Q: What chemical problem does this site on MoaD, a molybdopterin biosynthesis protein from the Azotobacter group, pose for a nanobody?

A: The binder has to cover aromatic and aliphatic side chains on the target's strands while accommodating the charged groups and backbone around them. Burying nonpolar surface generally helps, but polar groups that lose their water need new partners.

Q: Here is the target sequence: MPTLFVPAPFRKSVEDLSRLEVGAGSVSALLREVDTRYPGFNAQLHGPDGSVKKYIRIFVNGKDIKALDGMETALDTRDEVFIVSAMAGG

And this is the starting nanobody: QVQLQESGGGLVQAGGSLRLSCAASGSSTGFIFAGWYRQAPGKQREFVAISVAGYLLYAGSVKGRFTISRDNAKNTVYLQMNSLEPEDTAVYYCNVEDPRDGYWGQGTQVTVSA

In silico complex, binder last:
Amino acid sequence: MPTLFVPAPFRKSVEDLSRLEVGAGSVSALLREVDTRYPGFNAQLHGPDGSVKKYIRIFVNGKDIKALDGMETALDTRDEVFIVSAMAGG
Amino acid sequence: QVQLQESGGGLVQAGGSLRLSCAASGSSTGFIFAGWYRQAPGKQREFVAISVAGYLLYAGSVKGRFTISRDNAKNTVYLQMNSLEPEDTAVYYCNVEDPRDGYWGQGTQVTVSA
């Protein structure tokens, strides 16, 4: 299963875990599965207009998904997904 | 509690170089994330460079000019900044994260004059 690395500001919403194994075929599917397990997780990533907040970046295997297929970036079972936040959280 | 001390900022002419250091003190169990962020006046804080799980991640605006590195024996994170431009002027913040929490430094000013 792909591994999601959770930045510190978001860990309280996922039982204080820093990493999760999440069965999903794409970044968007991965985020939906995490939100299903931990309701409210995706709300922390999105601004009022429904887009991902400007200070949030998502990487797959060290590459920004903006340089890949965005939220539809395909995931393999050994892929590592990183959420990065420039804000301290809250 | 982990405390971070940034150093190495200052005033430099365009085309110059600076090396930022971020030393972690207090109890530490190793860092999952270590990185640098910056905030220019009137702008949101943005990521600059991050070292995580064997990957080095760079903002597009600094790729090829900046290099992040770590010295785990000293609990220190570095940012080598080459070919500096006036647009790199900002307060630079060190951020490290262990499995339980994230920690931020107070920031160091970098000013790049034309």
């Amino acid at each position: 299963m792909p591994t999601l690395f959770v930045p510190a500001p978001f860990r309280k919403s996922v039982e204080d875990l820093s990493r999760l194994e999440v069965g999903a075929g794409s970044v968007s599917a991965l985020l939906r599965e995490v939100d299903t397990r931990y309701p409210g997780f995706n709300a922390q990533l999105h601004g009022p207009d429904g887009s991902v907040k400007k200070y949030i970046r998502i990487f797959v295997n060290g590459k920004d998904i903006k340089a890949l297929d965005g939220m539809e970036t395909a995931l393999d079972t050994r892929d590592e997904v990183f959420i990065v936040s420039a804000m301290a959280g809250g | 509690q982990v405390q971070l001390q940034e150093s190495g900022g200052g005033l430099v002419q365009a085309g110059g170089s600076l090396r930022l250091s971020c030393a972690a003190s207090g109890s530490s169990t190793g860092f999952i994330f270590a990185g640098w962020y910056r905030q220019a006046p009137g702008k949101q804080r943005e990521f600059v460079a991050i070292s995580v799980a064997g990957y080095l991640l760079y903002a597009g605006s600094v790729k090829g000019r900046f290099t992040i590195s770590r010295d785990n024996a000293k609990n220190t994170v570095y940012l080598q900044m080459n070919s500096l431009e006036p647009e790199d002027t900002a307060v630079y913040y060190c951020n490290v994260e262990d499995p339980r929490d994230g920690y931020w430094g107070q920031g160091t000013q970098v000013t790049v004059s034309a």

How do they meet?

A: Every structure and every rise or fall in binding here comes from computation, with no measurement to confirm it. Numbering runs sequentially along each chain, without an antibody scheme.

The binder's F33 in CDR1 and V52, A53 and Y55 in CDR2 gather around target F82. Framework residues Y37, R45, F47 and W104 cover neighboring surface, while CDR3 reaches target A8 and R11. Each variant is compared with the parent sequence, meaning the best design so far.

Q: What does Y55H do in the binder's CDR2?

A: Computed binding stays about level, so the swap is not kept. Tyrosine lies against target N61, G62 and F82 and hydrogen bonds to E80. Histidine retains all but the G62 contact, although binder F47 also loses touch with target R57. The smaller polar ring seems an adequate substitute.

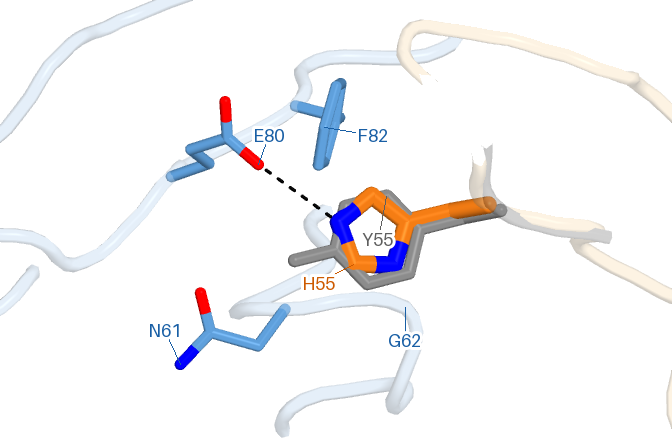
Y55H is shown with the old side chain in gray, the new one in orange, and target N61, G62, E80 and F82 in blue. Only one of the repeated predictions is pictured each time, with dashes for its possible hydrogen bonds; the text counts only contacts that most of the models share.

Q: And G102Y, in CDR3?

A: It is a predicted loss. Glycine only grazes target A8, and the tyrosine variant cannot be placed reliably on the target. The loop may need glycine's small size or flexibility, but the contacts do not settle that.

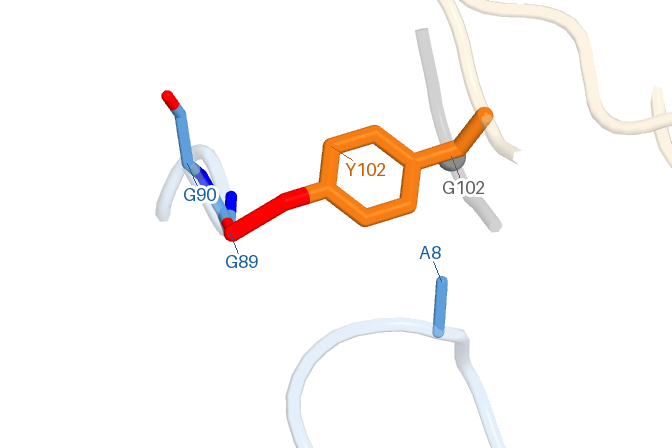
G102Y appears with target A8, G89 and G90.

Q: How does P99R fare in the same loop?

A: It scores about the same as the parent sequence, and proline stays. Both residues hydrogen bond to target R11 through their backbone, which may be why the side chain makes little difference.

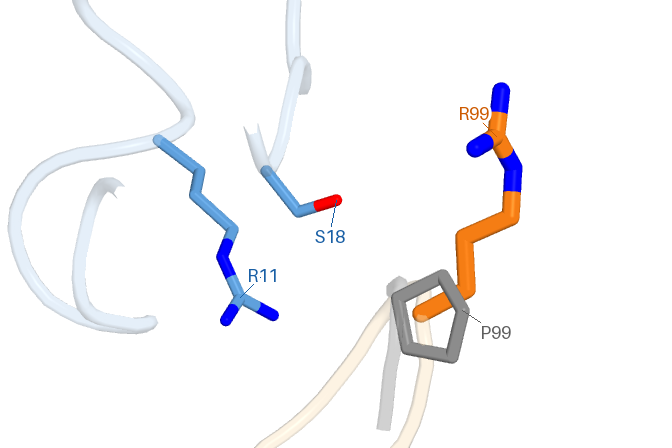
P99R is drawn with target R11 and S18.

Q: What about Y55L?

A: Computed binding goes down sharply. No dependable bound arrangement emerges, so leucine's contacts are unknown. Its side chain cannot make the hydrogen bond to target E80 that tyrosine and histidine share, suggesting that nonpolar packing alone is insufficient here.

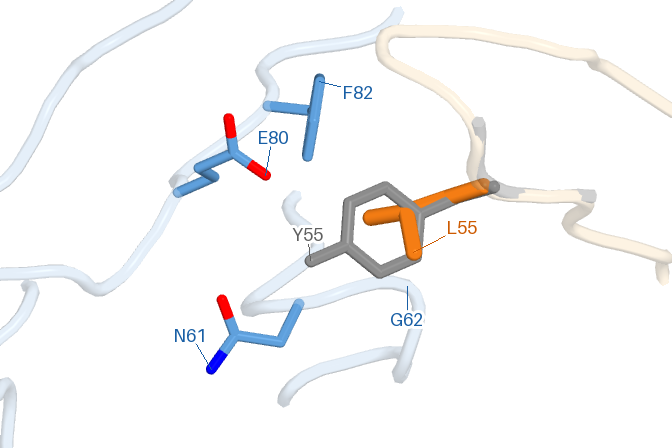
Y55L is laid onto the parent sequence's pose beside target N61, G62, E80 and F82.

Q: What happens with D101Y in CDR3?

A: Predicted binding is essentially unchanged, and the parent sequence stands. Aspartate brushes target A8 and R11, whereas tyrosine brushes only R11, and binder F47 loses its contact with target R57. The added ring apparently finds little to rest on.

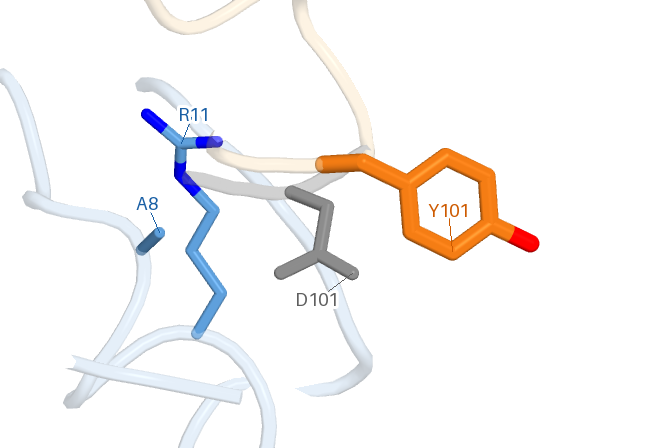
D101Y is shown alongside target A8 and R11.

Q: How about I32N in CDR1?

A: This swap is computed to be roughly neutral and is not carried forward. Isoleucine has glancing contacts with target F5, R11 and S18, while asparagine has none that persist. Binder Y37 also loses its hydrogen bond to the backbone of target S85, with no evident net cost.

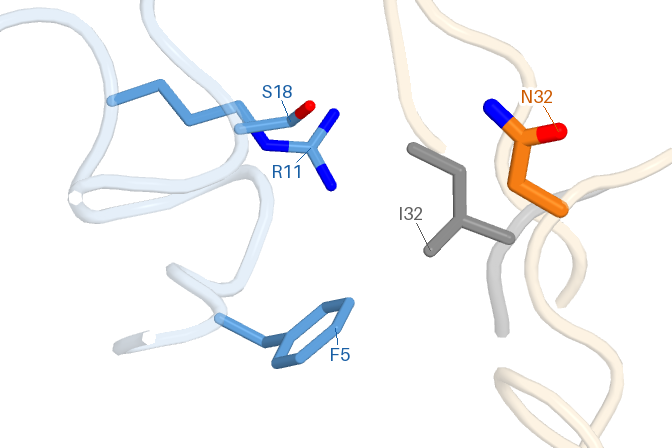
I32N appears with target F5, R11 and S18.

Q: What does G102D do?

A: It gives a large predicted loss. In place of glycine's faint contact with target A8, there is no trustworthy binding geometry to inspect. Since both an aromatic and an acidic replacement do poorly, a need for space or for glycine's backbone freedom is plausible.

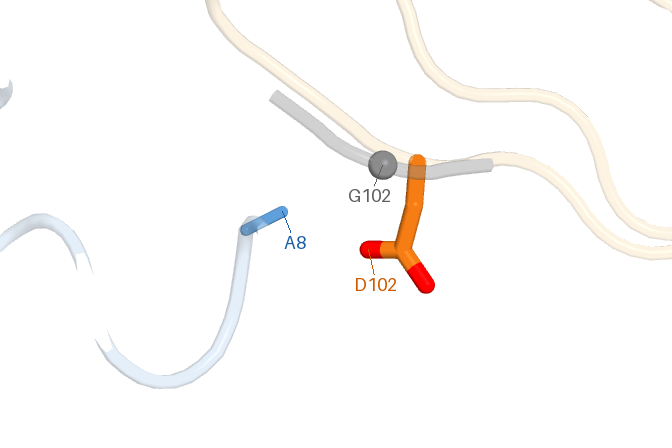
G102D is drawn with target A8.

Q: And A53P, in CDR2?

A: That variant is a much poorer predicted binder. Alanine nestles against target F5 and F82, but with proline the binder's placement is uncertain. Proline restricts the backbone and removes its amide hydrogen, so it may distort the loop facing those rings.

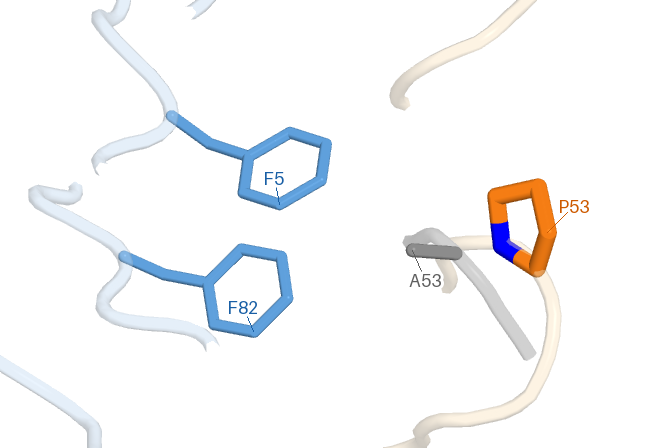
A53P is overlaid on the parent sequence's pose with target F5 and F82.

Q: What comes of F33R in CDR1?

A: It brings a large predicted gain, and this variant becomes the parent sequence. Phenylalanine rests on target F82, while arginine lies against P7 and hydrogen bonds to the backbone of I83. Elsewhere, binder L57 gains contact with target F82, as binder F47 and W104 lose target R57 and A88, respectively.

Arginine also sits near the like charge of target R11. The likely reading is that satisfying a backbone group, together with the repacking, outweighs this repulsion.

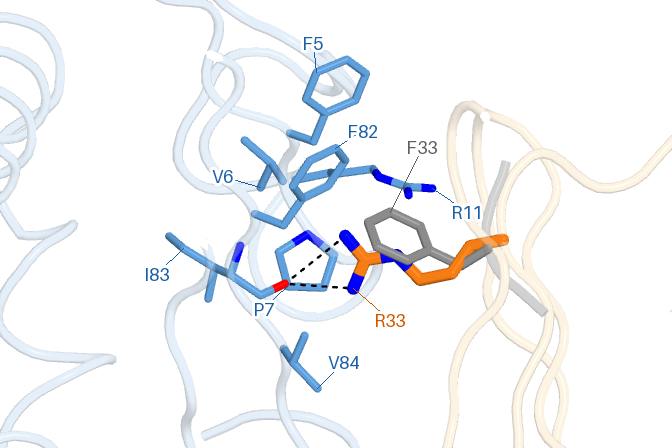
F33R is shown among target F5, V6, P7, R11, F82, I83 and V84.

Q: How does R33W compare?

A: It scores far below the parent sequence, so arginine stays. Tryptophan contacts target F5 and P7 but lacks the bond to the I83 backbone, and binder L57 slips off target F82. Even with the repulsion gone, aromatic bulk seems a poor replacement for arginine's long reach and polar tip.

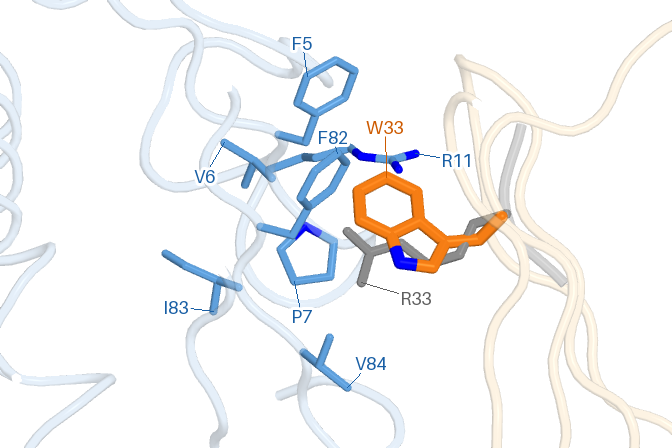
R33W appears among target F5, V6, P7, R11, F82, I83 and V84.

Q: What about L57Y in CDR2?

A: This is computed to be strongly unfavorable. Leucine fits against target F59, G62 and F82, whereas the tyrosine variant has no well-defined position on the target. A longer, rigid side chain may crowd that patch.

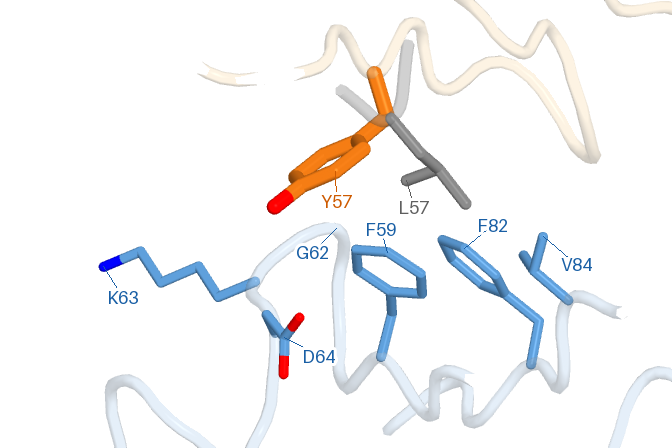
L57Y is drawn with target F59, G62, K63, D64, F82 and V84.

Q: And Y55E?

A: Computed binding goes down steeply. Tyrosine touches target N61, G62, E80 and F82 and hydrogen bonds to E80, but the glutamate complex is too uncertain to read. Replacing a hydrogen bond donor with a negative charge beside E80 probably creates repulsion.

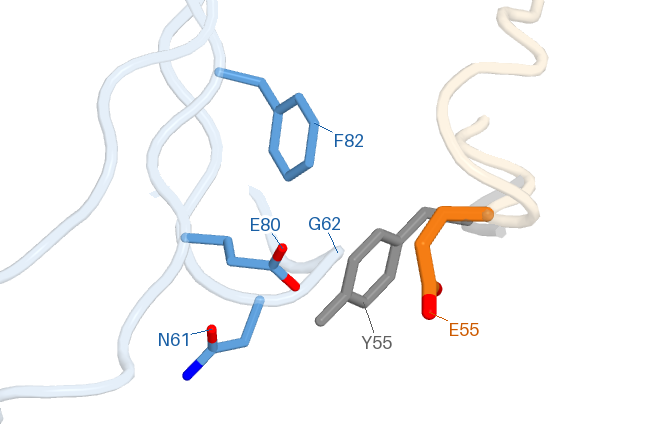
Y55E is superimposed on the parent sequence's pose with target N61, G62, E80 and F82.

Q: What does Y55R do?

A: It makes a better predicted binder and joins F33R in the parent sequence. Arginine keeps the packing on target N61 and F82, gives up G62, adds a hydrogen bond to N61, and forms a salt bridge with E80 where tyrosine has a hydrogen bond.

A need to partner E80 would fit all these variants: tyrosine and histidine can donate to it, leucine and glutamate cannot, and arginine adds an opposite charge.

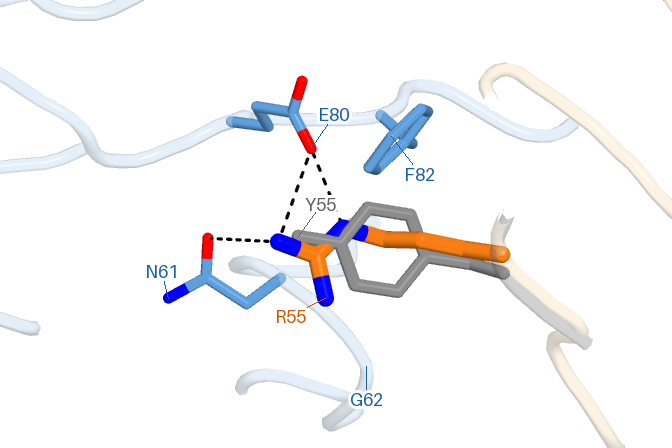
Y55R is shown beside target N61, G62, E80 and F82.

Q: How does L57F fare?

A: The result is a large predicted loss. Phenylalanine touches target F59, G62 and F82 just as leucine does, while binder R33 loses a hydrogen bond that it makes to the backbone of target F5 in the parent sequence. These contacts do not clearly explain so large a drop. Taken with L57Y, it suggests that an aromatic ring is the wrong shape here.

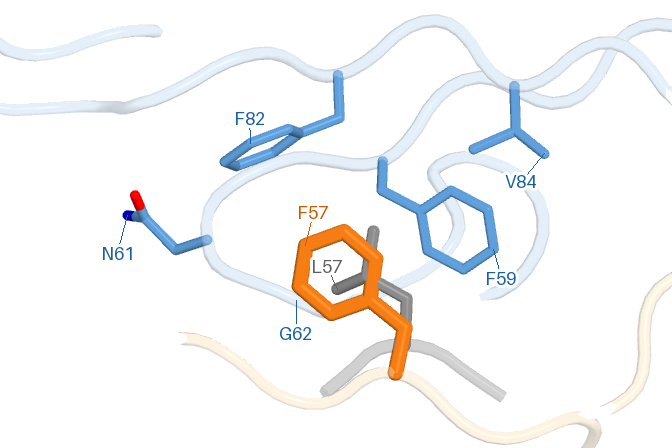
L57F appears with target F59, N61, G62, F82 and V84.

Q: What happens with I50L in CDR2?

A: It scores above the parent sequence and is carried forward. Isoleucine sits against target V84, which leucine only skims. Binder F47 regains target R57, and binder R33 loses its bond to the target F5 backbone, so that bond appears dispensable. Different branching may let neighboring side chains settle better, though the contacts leave the cause open.

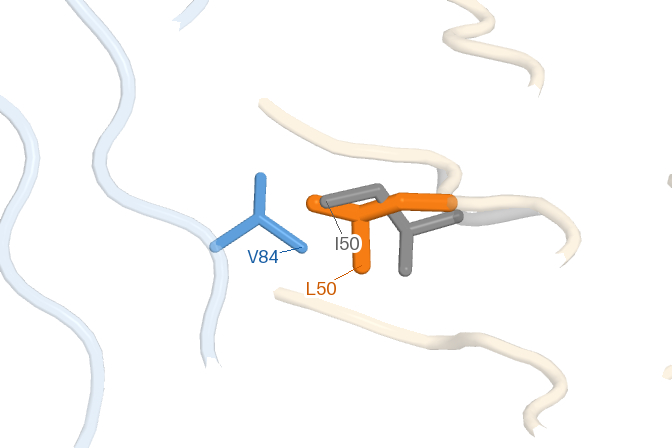
I50L is drawn beside target V84.

Q: And D101K?

A: Computed binding hardly moves, so aspartate remains. Both residues make only marginal contact with target A8 and R11. Tolerance of charge reversal, as of tyrosine, suggests a position at the edge of the interface.

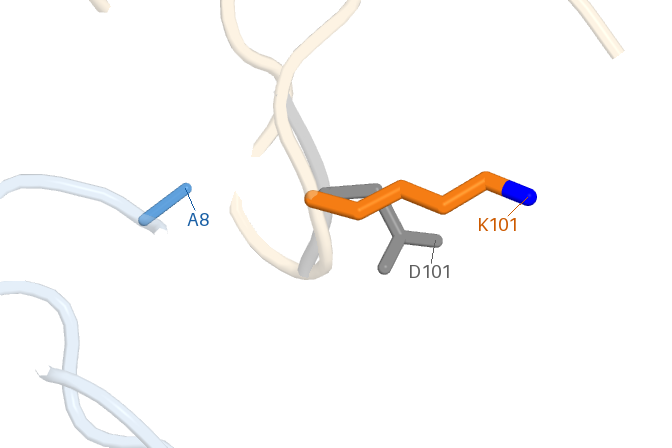
D101K is shown with target A8.

Q: Which design comes out best overall?

A: The one carrying F33R, I50L and Y55R, a far better predicted binder than the start, with a confidently modelled interface. Its sequence is: QVQLQESGGGLVQAGGSLRLSCAASGSSTGFIRAGWYRQAPGKQREFVALSVAGRLLYAGSVKGRFTISRDNAKNTVYLQMNSLEPEDTAVYYCNVEDPRDGYWGQGTQVTVSA

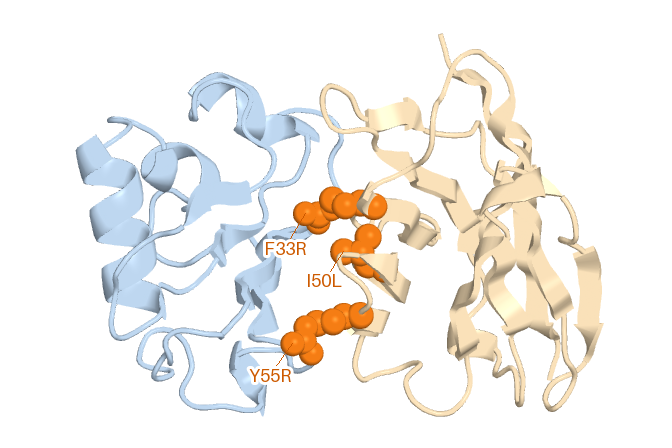
The whole final complex shows the target in pale blue and the binder in pale orange, with the side chains from F33R, I50L and Y55R as orange spheres.

Q: What does this target want from a binder?

A: The predictions favor compact nonpolar packing flanked by long hydrogen bond donors. Binder V52, A53 and L57 surround target F82, with leucine preferred over isoleucine at binder position 50. Binder R33 reaches the target I83 backbone, and binder R55 pairs with target E80 and N61.

The binder's Y37, R45, F47 and W104 cover the surface around target F59, V84 and A86, while its E97 and CDR3 backbone hold target R11. No swap tests those side chains directly. Binder positions 32, 99 and 101 tolerate the replacements tried, without benefit.

On the binder, the predictions argue against phenylalanine or tryptophan at 33, proline at 53, leucine or glutamate at 55, aromatic rings at 57, and tyrosine or aspartate in place of G102.